The surface this antibody Fv covers is a mostly helical patch on an MmcQ/YjbR family DNA-binding protein from an unclassified Mucilaginibacter, where hydrophobic side chains lie among acidic and basic ones. Every structure and binding outcome here is computed, and none has been measured.

Target sequence: MDTVRQIAFSFGDVEETDHFHLRALKANKKIFTTLWQQEQRIMVKLSPTDQSLFHPYDPTIFFPVPNKWGLQGCTFVDLTKVRKDMLRDVIFLAHERAFLKKEK

Starting binder: VH: EVQLVQSGAEVKKPGESLKISCKGSGYTFTALYMHWVRQAPGQRLEWMGSIRTRLGTPAYNQKFKDRFVFSLDTSVSTAYLQISSLKAEDTAVYYCARQHIGGKYYWGQGTTVTVSS VL: DIQMTQSPSSVSASVGDRVTITCSASQGIDKYLNWYQQKPGKAPKLLIYHADSLQSGVPSRFSGSGSGTDFTLTISSLQPEDFATYYCQYYHGYYTTFGGGTKLEIK

Co-folded model of the target and the binder:
């Protein structure tokens, strides 16, 4: 989890907060990542387009949340398997999305 | 597979301007950044800067801040490099390189620019 | 800014030889390093990404290793088509930079 925090805080304007039973990372008043310590994974809020970049690379590493949020782009990342550069890429996209205008 | 096609070779005189295009082909234009790289004859690859393809935000190598402008036209999946006040030392091959997730880069074929009196 | 120092600047070798090319970073760069092959008049071709991952379609005689500051590209048995210039590349977000290159010549 420290690597996730280091990466996210390096992008700036990030705070850590509580979200139900989880810790979460927030930017521009929006949660973009939740930390799933026991499962050794994170959830990142991506667009469906960005989710489609990661899932095909390795569906055991990048996979949709198994509900409505997953259909909207929320994606689990397995921290035990993910490469550091891809972890940085996925967190970057989630962080950036917190600052993007709502799409029509 | 994603391909980048650059505009053709240019022969220019000092003081003129040019604009190189770099058009992406493929179904998804989801690069993180488009980079511009210069290679003078017999020299190393030299990073000029990049532009965030989703936002259009450029970042320039300090050496290239003054006469070099990056831009995008997302409606045609094209990035541009504009060079003003051309000098003989601008003679080089100019590459666009699209940065994808996972550290992978896709390169255009290069645009040869010759600046001579 | 990070400097990438590549050595040797040139090497002469014969078909079948094992060749090792090195790249050193001025600071720790984790595994954010790629290797390219470039032939005259052509764009660089990606060989190795993320220090040690082989790009699709690249022969298995090419391999990469290293992390932190010191990185190696190895060609286990040179083929005639391998005579080219080789570059390392550091990447980090919007920024990238290249080593000075290593020219691999036929002996």
């Amino acid at each position: 989890m420290d690597t996730v925090r280091q990466i996210a805080f390096s992008f700036g304007d990030v705070e850590e907060t509580d979200h139900f039973h989880l810790r979460a990372l927030k930017a521009n008043k929006k949660i973009f990542t939740t930390l799933w310590q026991q499962e050794q994974r994170i959830m990142v809020k991506l667009s469906p387009t960005d989710q489609s970049l990661f899932h095909p690379y390795d569906p055991t590493i990048f996979f949709p949340v198994p509900n409505k949020w997953g259909l909207q782009g929320c994606t689990f990342v397995d921290l035990t398997k993910v490469r550091k550069d891809m972890l940085r890429d996925v967190i970057f996209l989630a962080h950036e999305r917190a600052f993007l205008k709502k799409e029509k | 597979e994603v391909q980048l096609v650059q505009s053709g070779a240019e022969v220019k005189k000092p003081g003129e301007s040019l604009k190189i295009s770099c058009k992406g082909s493929g179904y998804t234009f989801t690069a993180l950044y488009m980079h511009w790289v210069r290679q003078a004859p017999g020299q190393r690859l030299e990073w000029m800067g990049s532009i965030r393809t989703r936002l259009g935000t450029p970042a320039y190598n300090q050496k290239f801040k003054d006469r070099f402008v990056f831009s995008l036209d997302t409606s045609v999946s094209t990035a541009y490099l504009q060079i003003s006040s051309l000098k003989a030392e601008d003679t080089a091959v100019y590459y666009c390189a699209r940065q994808h997730i996972g550290g992978k880069y896709y390169w255009g074929q290069g645009t040869t620019v010759t600046v001579s009196s | 800014d990070i400097q990438m120092t590549q050595s040797p600047s040139s090497v002469s070798a014969s078909v079948g030889d094992r060749v090792t090319i090195t790249c050193s970073a001025s600071q720790g760069i984790d595994k954010y390093l790629n290797w390219y092959q470039q032939k005259p008049g052509k764009a660089p071709k990606l060989l190795i990404y993320h220090a040690d991952s082989l790009q699709s379609g690249v022969p298995s005689r090419f391999s990469g290793s290293g992390s932190g500051t010191d990185f190696t590209l190895t060609i286990s048995s040179l083929q005639p088509e391998d005579f080219a210039t080789y570059y390392c590349q550091y990447y980090h977000g919007y920024y990238t930079t290249f080593g000075g290159g290593t020219k691999l010549e036929i002996k």

Heavy- and light-chain residues carry the prefixes H: and L:, and target residues carry none. Numbering is sequential along each chain. Each round is compared with the parent sequence, the best design so far.

## Round 1: H:Gln99Tyr + H:His100Phe

In CDR-H3, H:Gln99 has no steady target contact and H:His100 only grazes Leu53. The pair of swaps is predicted to enhance affinity, and both enter the parent sequence.

H:Tyr99 lies against Asp89 and hydrogen-bonds to it, while H:Phe100 rests on Leu53. Elsewhere, H:Arg54 and H:Leu55 reach Leu100, though the salt bridges from H:Arg54 to Glu96 and L:Asp30 to Lys84 disappear. The rings probably fill out the interface, but neither can be credited alone.

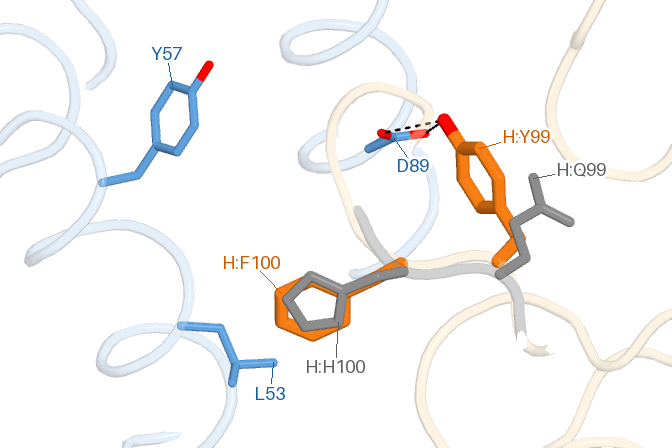
H:Gln99Tyr + H:His100Phe, with old side chains in gray, new ones in orange, and target Leu53, Tyr57 and Asp89 in blue. Only one of the repeated predictions is pictured each time, with dashes for its possible hydrogen bonds; a bond that most other predictions lack is treated as absent in the text.

## Round 2: L:Tyr32Glu

L:Tyr32, in CDR-L1, rests against Asp85. With glutamate there, predicted affinity is higher, and the swap is carried forward.

L:Glu32 keeps that contact and adds a salt bridge to Arg88, the likely source of the gain. H:Arg54 also recovers its bridge to Glu96 and L:His50 gains a hydrogen bond to Arg83, while H:Phe100 slips off Leu53.

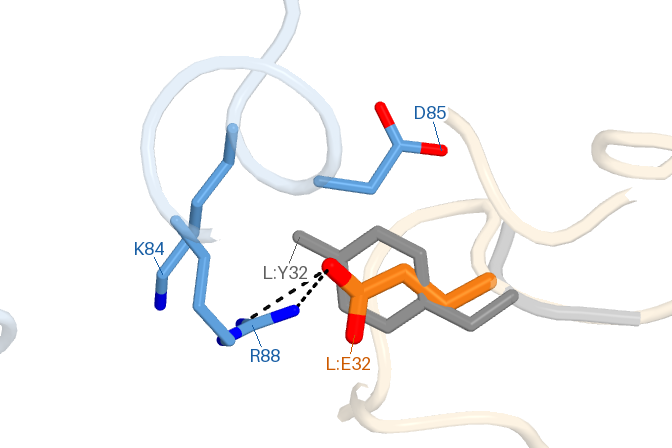
L:Tyr32Glu beside target Lys84, Asp85 and Arg88.

## Round 3: H:Leu55Pro

H:Leu55, in CDR-H2, packs against Glu96 and Leu100. Proline destabilizes the modelled complex, so leucine stays.

H:Pro55 makes no lasting target contact, and neighboring H:Arg54 loses its salt bridge to Asp50. Proline's short ring probably lacks the reach of leucine, and it may also constrain the loop.

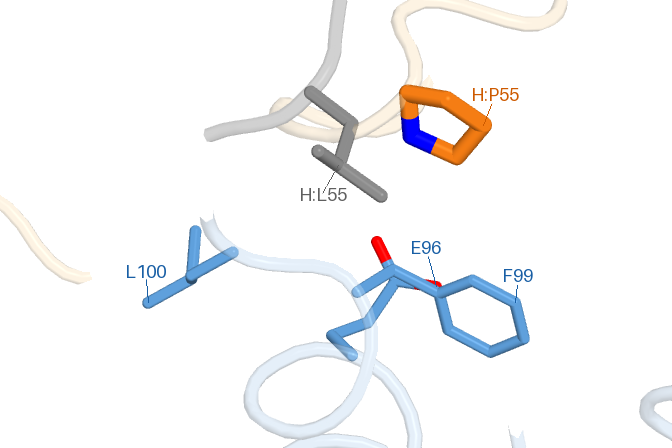
H:Leu55Pro beside target Glu96, Phe99 and Leu100.

## Round 4: H:Leu55Tyr

The same leucine, lying on Glu96 and Leu100, now becomes tyrosine. Predicted target engagement is greatly reduced, and the parent sequence stands.

H:Tyr55 still touches both residues, but H:Arg54 loses Glu96 and H:Leu32 loses Phe92. The bulky ring may fit only by displacing its neighbors, although these changes do not clearly explain so large a drop.

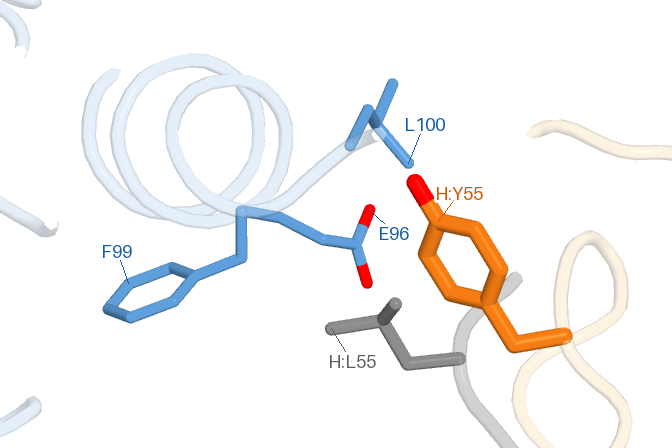
H:Leu55Tyr beside target Glu96, Phe99 and Leu100.

## Round 5: L:His92Tyr

L:His92, in CDR-L3, lies against Arg88 and hydrogen-bonds to it. The computed interface is about as good with tyrosine, and the swap is not adopted.

L:Tyr92 keeps the packing without the hydrogen bond. This suggests that a ring against Arg88 is sufficient here.

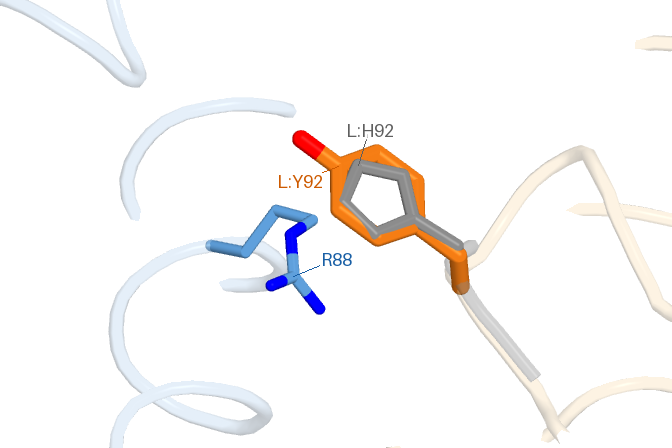
L:His92Tyr beside target Arg88.

## Round 6: H:Tyr33Leu + H:Leu55Glu

H:Tyr33, in CDR-H1, contacts Phe92, and H:Leu55 contacts Glu96 and Leu100. With both swaps, the binder is expected to grip the target far more loosely, and neither is kept.

H:Leu33 scarcely reaches Phe92. H:Glu55 puts a negative charge near Glu96, and H:Arg54 loses its hold on that residue. Lost aromatic packing and charge repulsion are both plausible causes, which this round cannot separate.

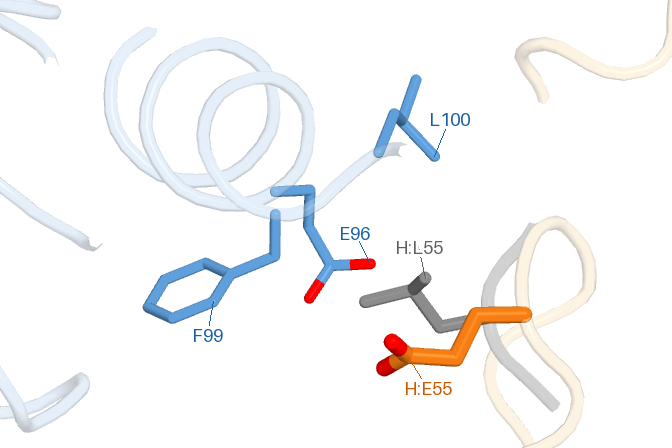
H:Leu55Glu beside target Glu96, Phe99 and Leu100.

## Round 7: H:Arg54Gln + L:His50Ser

H:Arg54, in CDR-H2, forms salt bridges with Asp50 and Glu96 and packs against Glu96 and Leu100. L:His50, in CDR-L2, lies on Arg83 and hydrogen-bonds to it. The pair is predicted to reduce affinity sharply and is discarded.

Neutral H:Gln54 retains the packing but neither bridge, and small L:Ser50 only brushes Arg83 and Asp85. Either loss could account for the decline.

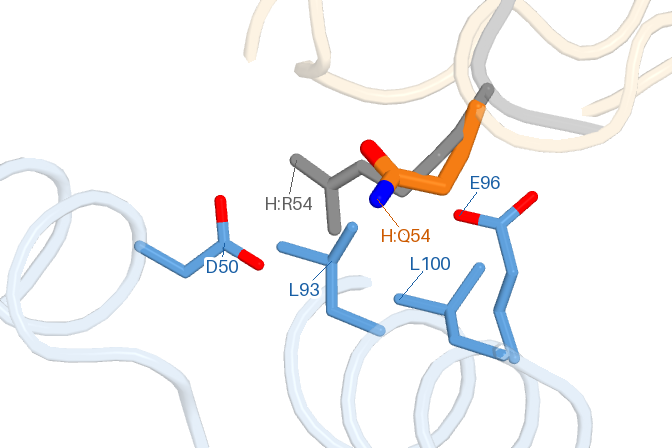
H:Arg54Gln beside target Asp50, Leu93, Glu96 and Leu100.

## Round 8: L:Glu32Arg

L:Glu32 touches Asp85 and pairs with Arg88. With its charge reversed, predicted affinity is much lower, so glutamate remains.

L:Arg32 finds no stable partner, and the binder shifts on the target. H:Thr28 gains hydrogen bonds to Asp50, while H:Arg54 loses Asp50 and Leu100. Together with round 2, this suggests that Arg88 governs the charge preferred here, even with acidic Asp85 nearby.

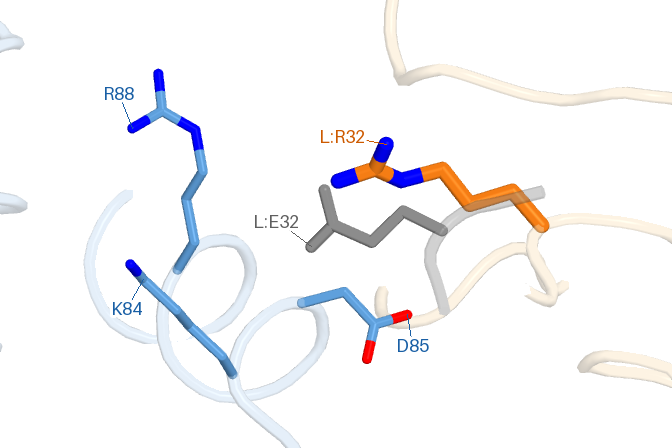
L:Glu32Arg beside target Lys84, Asp85 and Arg88.

## Round 9: H:Gly102Arg + H:Gly103Val

In CDR-H3, H:Gly102 makes backbone hydrogen bonds to Arg83 and Asp89, and H:Gly103 only skims Asp89. The swaps strongly destabilize the modelled complex, and both glycines stay.

H:Arg102 meets Tyr57 and H:Val103 meets Asp85, but both backbone bonds vanish, as does the bond from L:His50 to Arg83. Added side chains probably keep this loop from approaching the target closely, though either swap could be responsible.

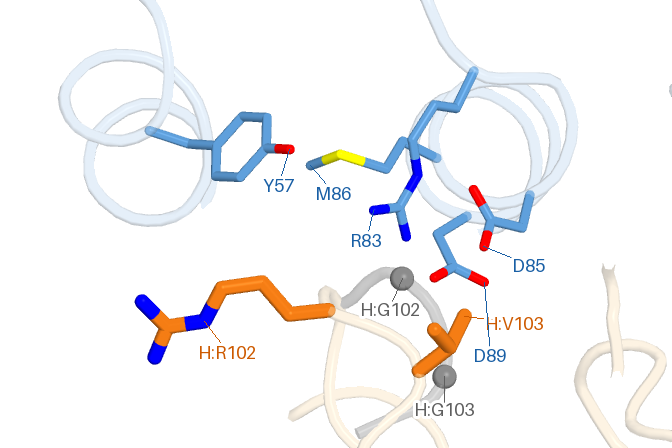
H:Gly102Arg + H:Gly103Val beside target Tyr57, Arg83, Asp85, Met86 and Asp89.

## Round 10: H:Thr28Gln

H:Thr28, in CDR-H1, makes only glancing contact with Thr49. Predicted engagement with glutamine is comparable, and the parent sequence is retained.

The longer H:Gln28 rests on Thr49 and hydrogen-bonds to Asp50. These contacts bring no evident benefit, perhaps because a bond at the rim of an interface largely replaces one to water.

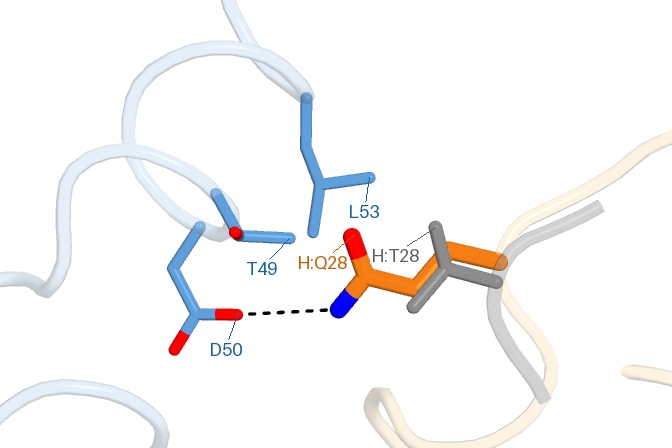
H:Thr28Gln beside target Thr49, Asp50 and Leu53.

## Round 11: H:Tyr99Trp + H:Ile101Thr

H:Tyr99 packs against and hydrogen-bonds to Asp89, while H:Ile101, also in CDR-H3, sits among Leu53, Phe54, Tyr57 and Met86. The computed interface is far worse after these swaps, and neither is adopted.

H:Trp99 still touches Asp89 but loses the bond. H:Thr101 bonds to Asp89 instead, yet keeps only Phe54 of isoleucine's partners. A small polar residue likely suits this hydrophobic cluster poorly, although tryptophan may share the blame.

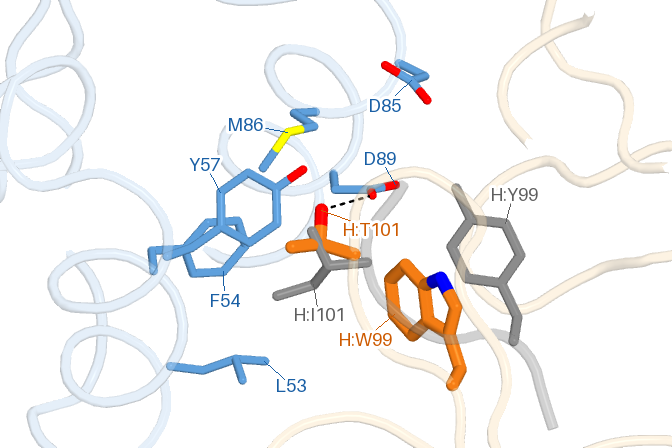
H:Tyr99Trp + H:Ile101Thr beside target Leu53, Phe54, Tyr57, Asp85, Met86 and Asp89.

## Round 12: H:Arg52Tyr + H:Gly102Ala

H:Arg52, in CDR-H2, lies on Phe92 and forms a salt bridge with Glu96. H:Gly102 bonds through its backbone to Arg83 and Asp89. The variant is expected to hold the target more loosely and is set aside.

H:Tyr52 touches Phe92 and Glu96 but cannot supply a salt bridge. H:Ala102 contacts Tyr57 and Met86 and keeps only the bond to Arg83. Each swap gives up a polar interaction, and the new packing apparently does not compensate.

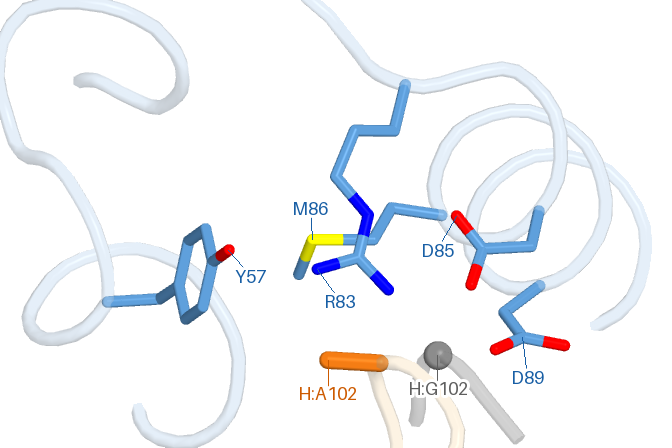
H:Gly102Ala beside target Tyr57, Arg83, Asp85, Met86 and Asp89.

## Round 13: H:Leu55Glu

Glutamate now replaces H:Leu55, the partner of Glu96 and Leu100, as a single swap. It is predicted to reduce affinity greatly, and leucine stays.

H:Glu55 gives up the packing and again sits near Glu96, where repulsion is likely. This swap alone can therefore produce a large loss like that of round 6, leaving the effect of H:Tyr33Leu unresolved.

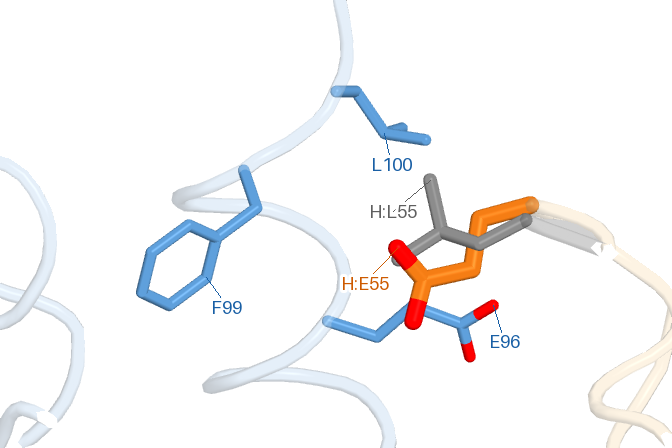
H:Leu55Glu beside target Glu96, Phe99 and Leu100.

## Round 14: H:Arg54Lys

H:Arg54 bridges Asp50 and Glu96 while lying against Glu96 and Leu100. Predicted affinity with lysine is similar, and arginine is retained.

H:Lys54 preserves the packing and the bridge to Asp50, but not the bridge to Glu96. A long, positive side chain that reaches Asp50 thus seems to be enough.

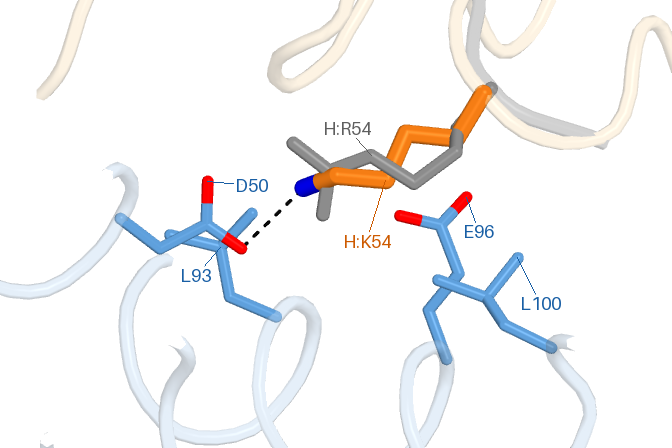
H:Arg54Lys beside target Asp50, Leu93, Glu96 and Leu100.

## Round 15: H:Leu55Met

H:Leu55, against Glu96 and Leu100, becomes methionine. The stability of the modelled complex is essentially unchanged, and the parent sequence stands.

H:Met55 keeps both contacts. Set beside proline, tyrosine and glutamate, it suggests that this position suits a flexible, nonpolar side chain of roughly leucine's size.

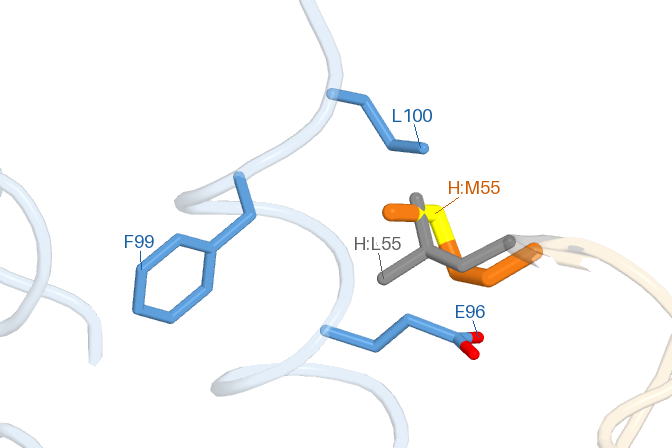
H:Leu55Met beside target Glu96, Phe99 and Leu100.

## The final design

The best design is that of round 2, carrying H:Gln99Tyr + H:His100Phe + L:Tyr32Glu. It is predicted to bind far better than the starting antibody, and its interface is modelled with confidence.

Final binder: VH: EVQLVQSGAEVKKPGESLKISCKGSGYTFTALYMHWVRQAPGQRLEWMGSIRTRLGTPAYNQKFKDRFVFSLDTSVSTAYLQISSLKAEDTAVYYCARYFIGGKYYWGQGTTVTVSS VL: DIQMTQSPSSVSASVGDRVTITCSASQGIDKELNWYQQKPGKAPKLLIYHADSLQSGVPSRFSGSGSGTDFTLTISSLQPEDFATYYCQYYHGYYTTFGGGTKLEIK

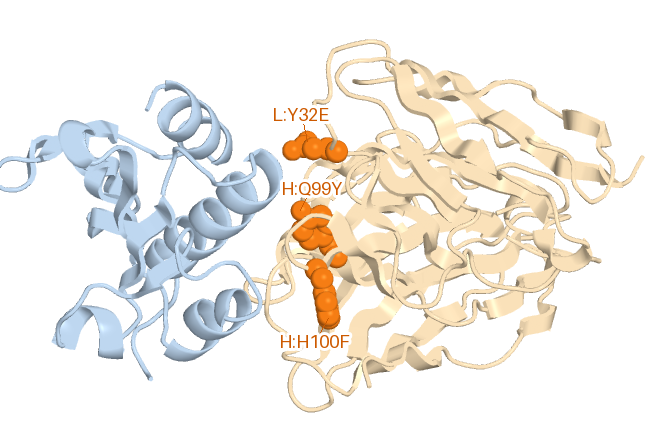
The whole final complex, with the target in pale blue, the binder in pale orange, and side chains that differ from the start as orange spheres.

## What this target wants

In CDR-H3, the predictions favor hydrophobic H:Ile101 among Leu53, Phe54, Tyr57 and Met86, with H:Tyr99 bonded to Asp89 and H:Gly102 offering its backbone to Arg83 and Asp89. These preferences come from paired swaps, so individual contributions remain uncertain. H:Phe100 arrives with an improvement but has no steady contact in the final model.

Around Phe92 and Glu96, the favored designs keep the packing of H:Leu32 and H:Tyr33 and the salt bridge of H:Arg52. Arginine or lysine serves at H:54, facing Asp50, and leucine or methionine at H:55, facing Leu100.

On the light chain, the predictions favor glutamate at L:32, opposite Arg88, and accept histidine or tyrosine at L:92. L:His50 and L:Tyr91 complete this side with hydrogen bonds to Arg83 and Asp85, respectively.

The clearest things to avoid are arginine at L:32 and glutamate, proline or tyrosine at H:55. More tentatively, the predictions disfavor enlarging the CDR-H3 glycines, making H:101 small and polar, or removing the positive charges from CDR-H2.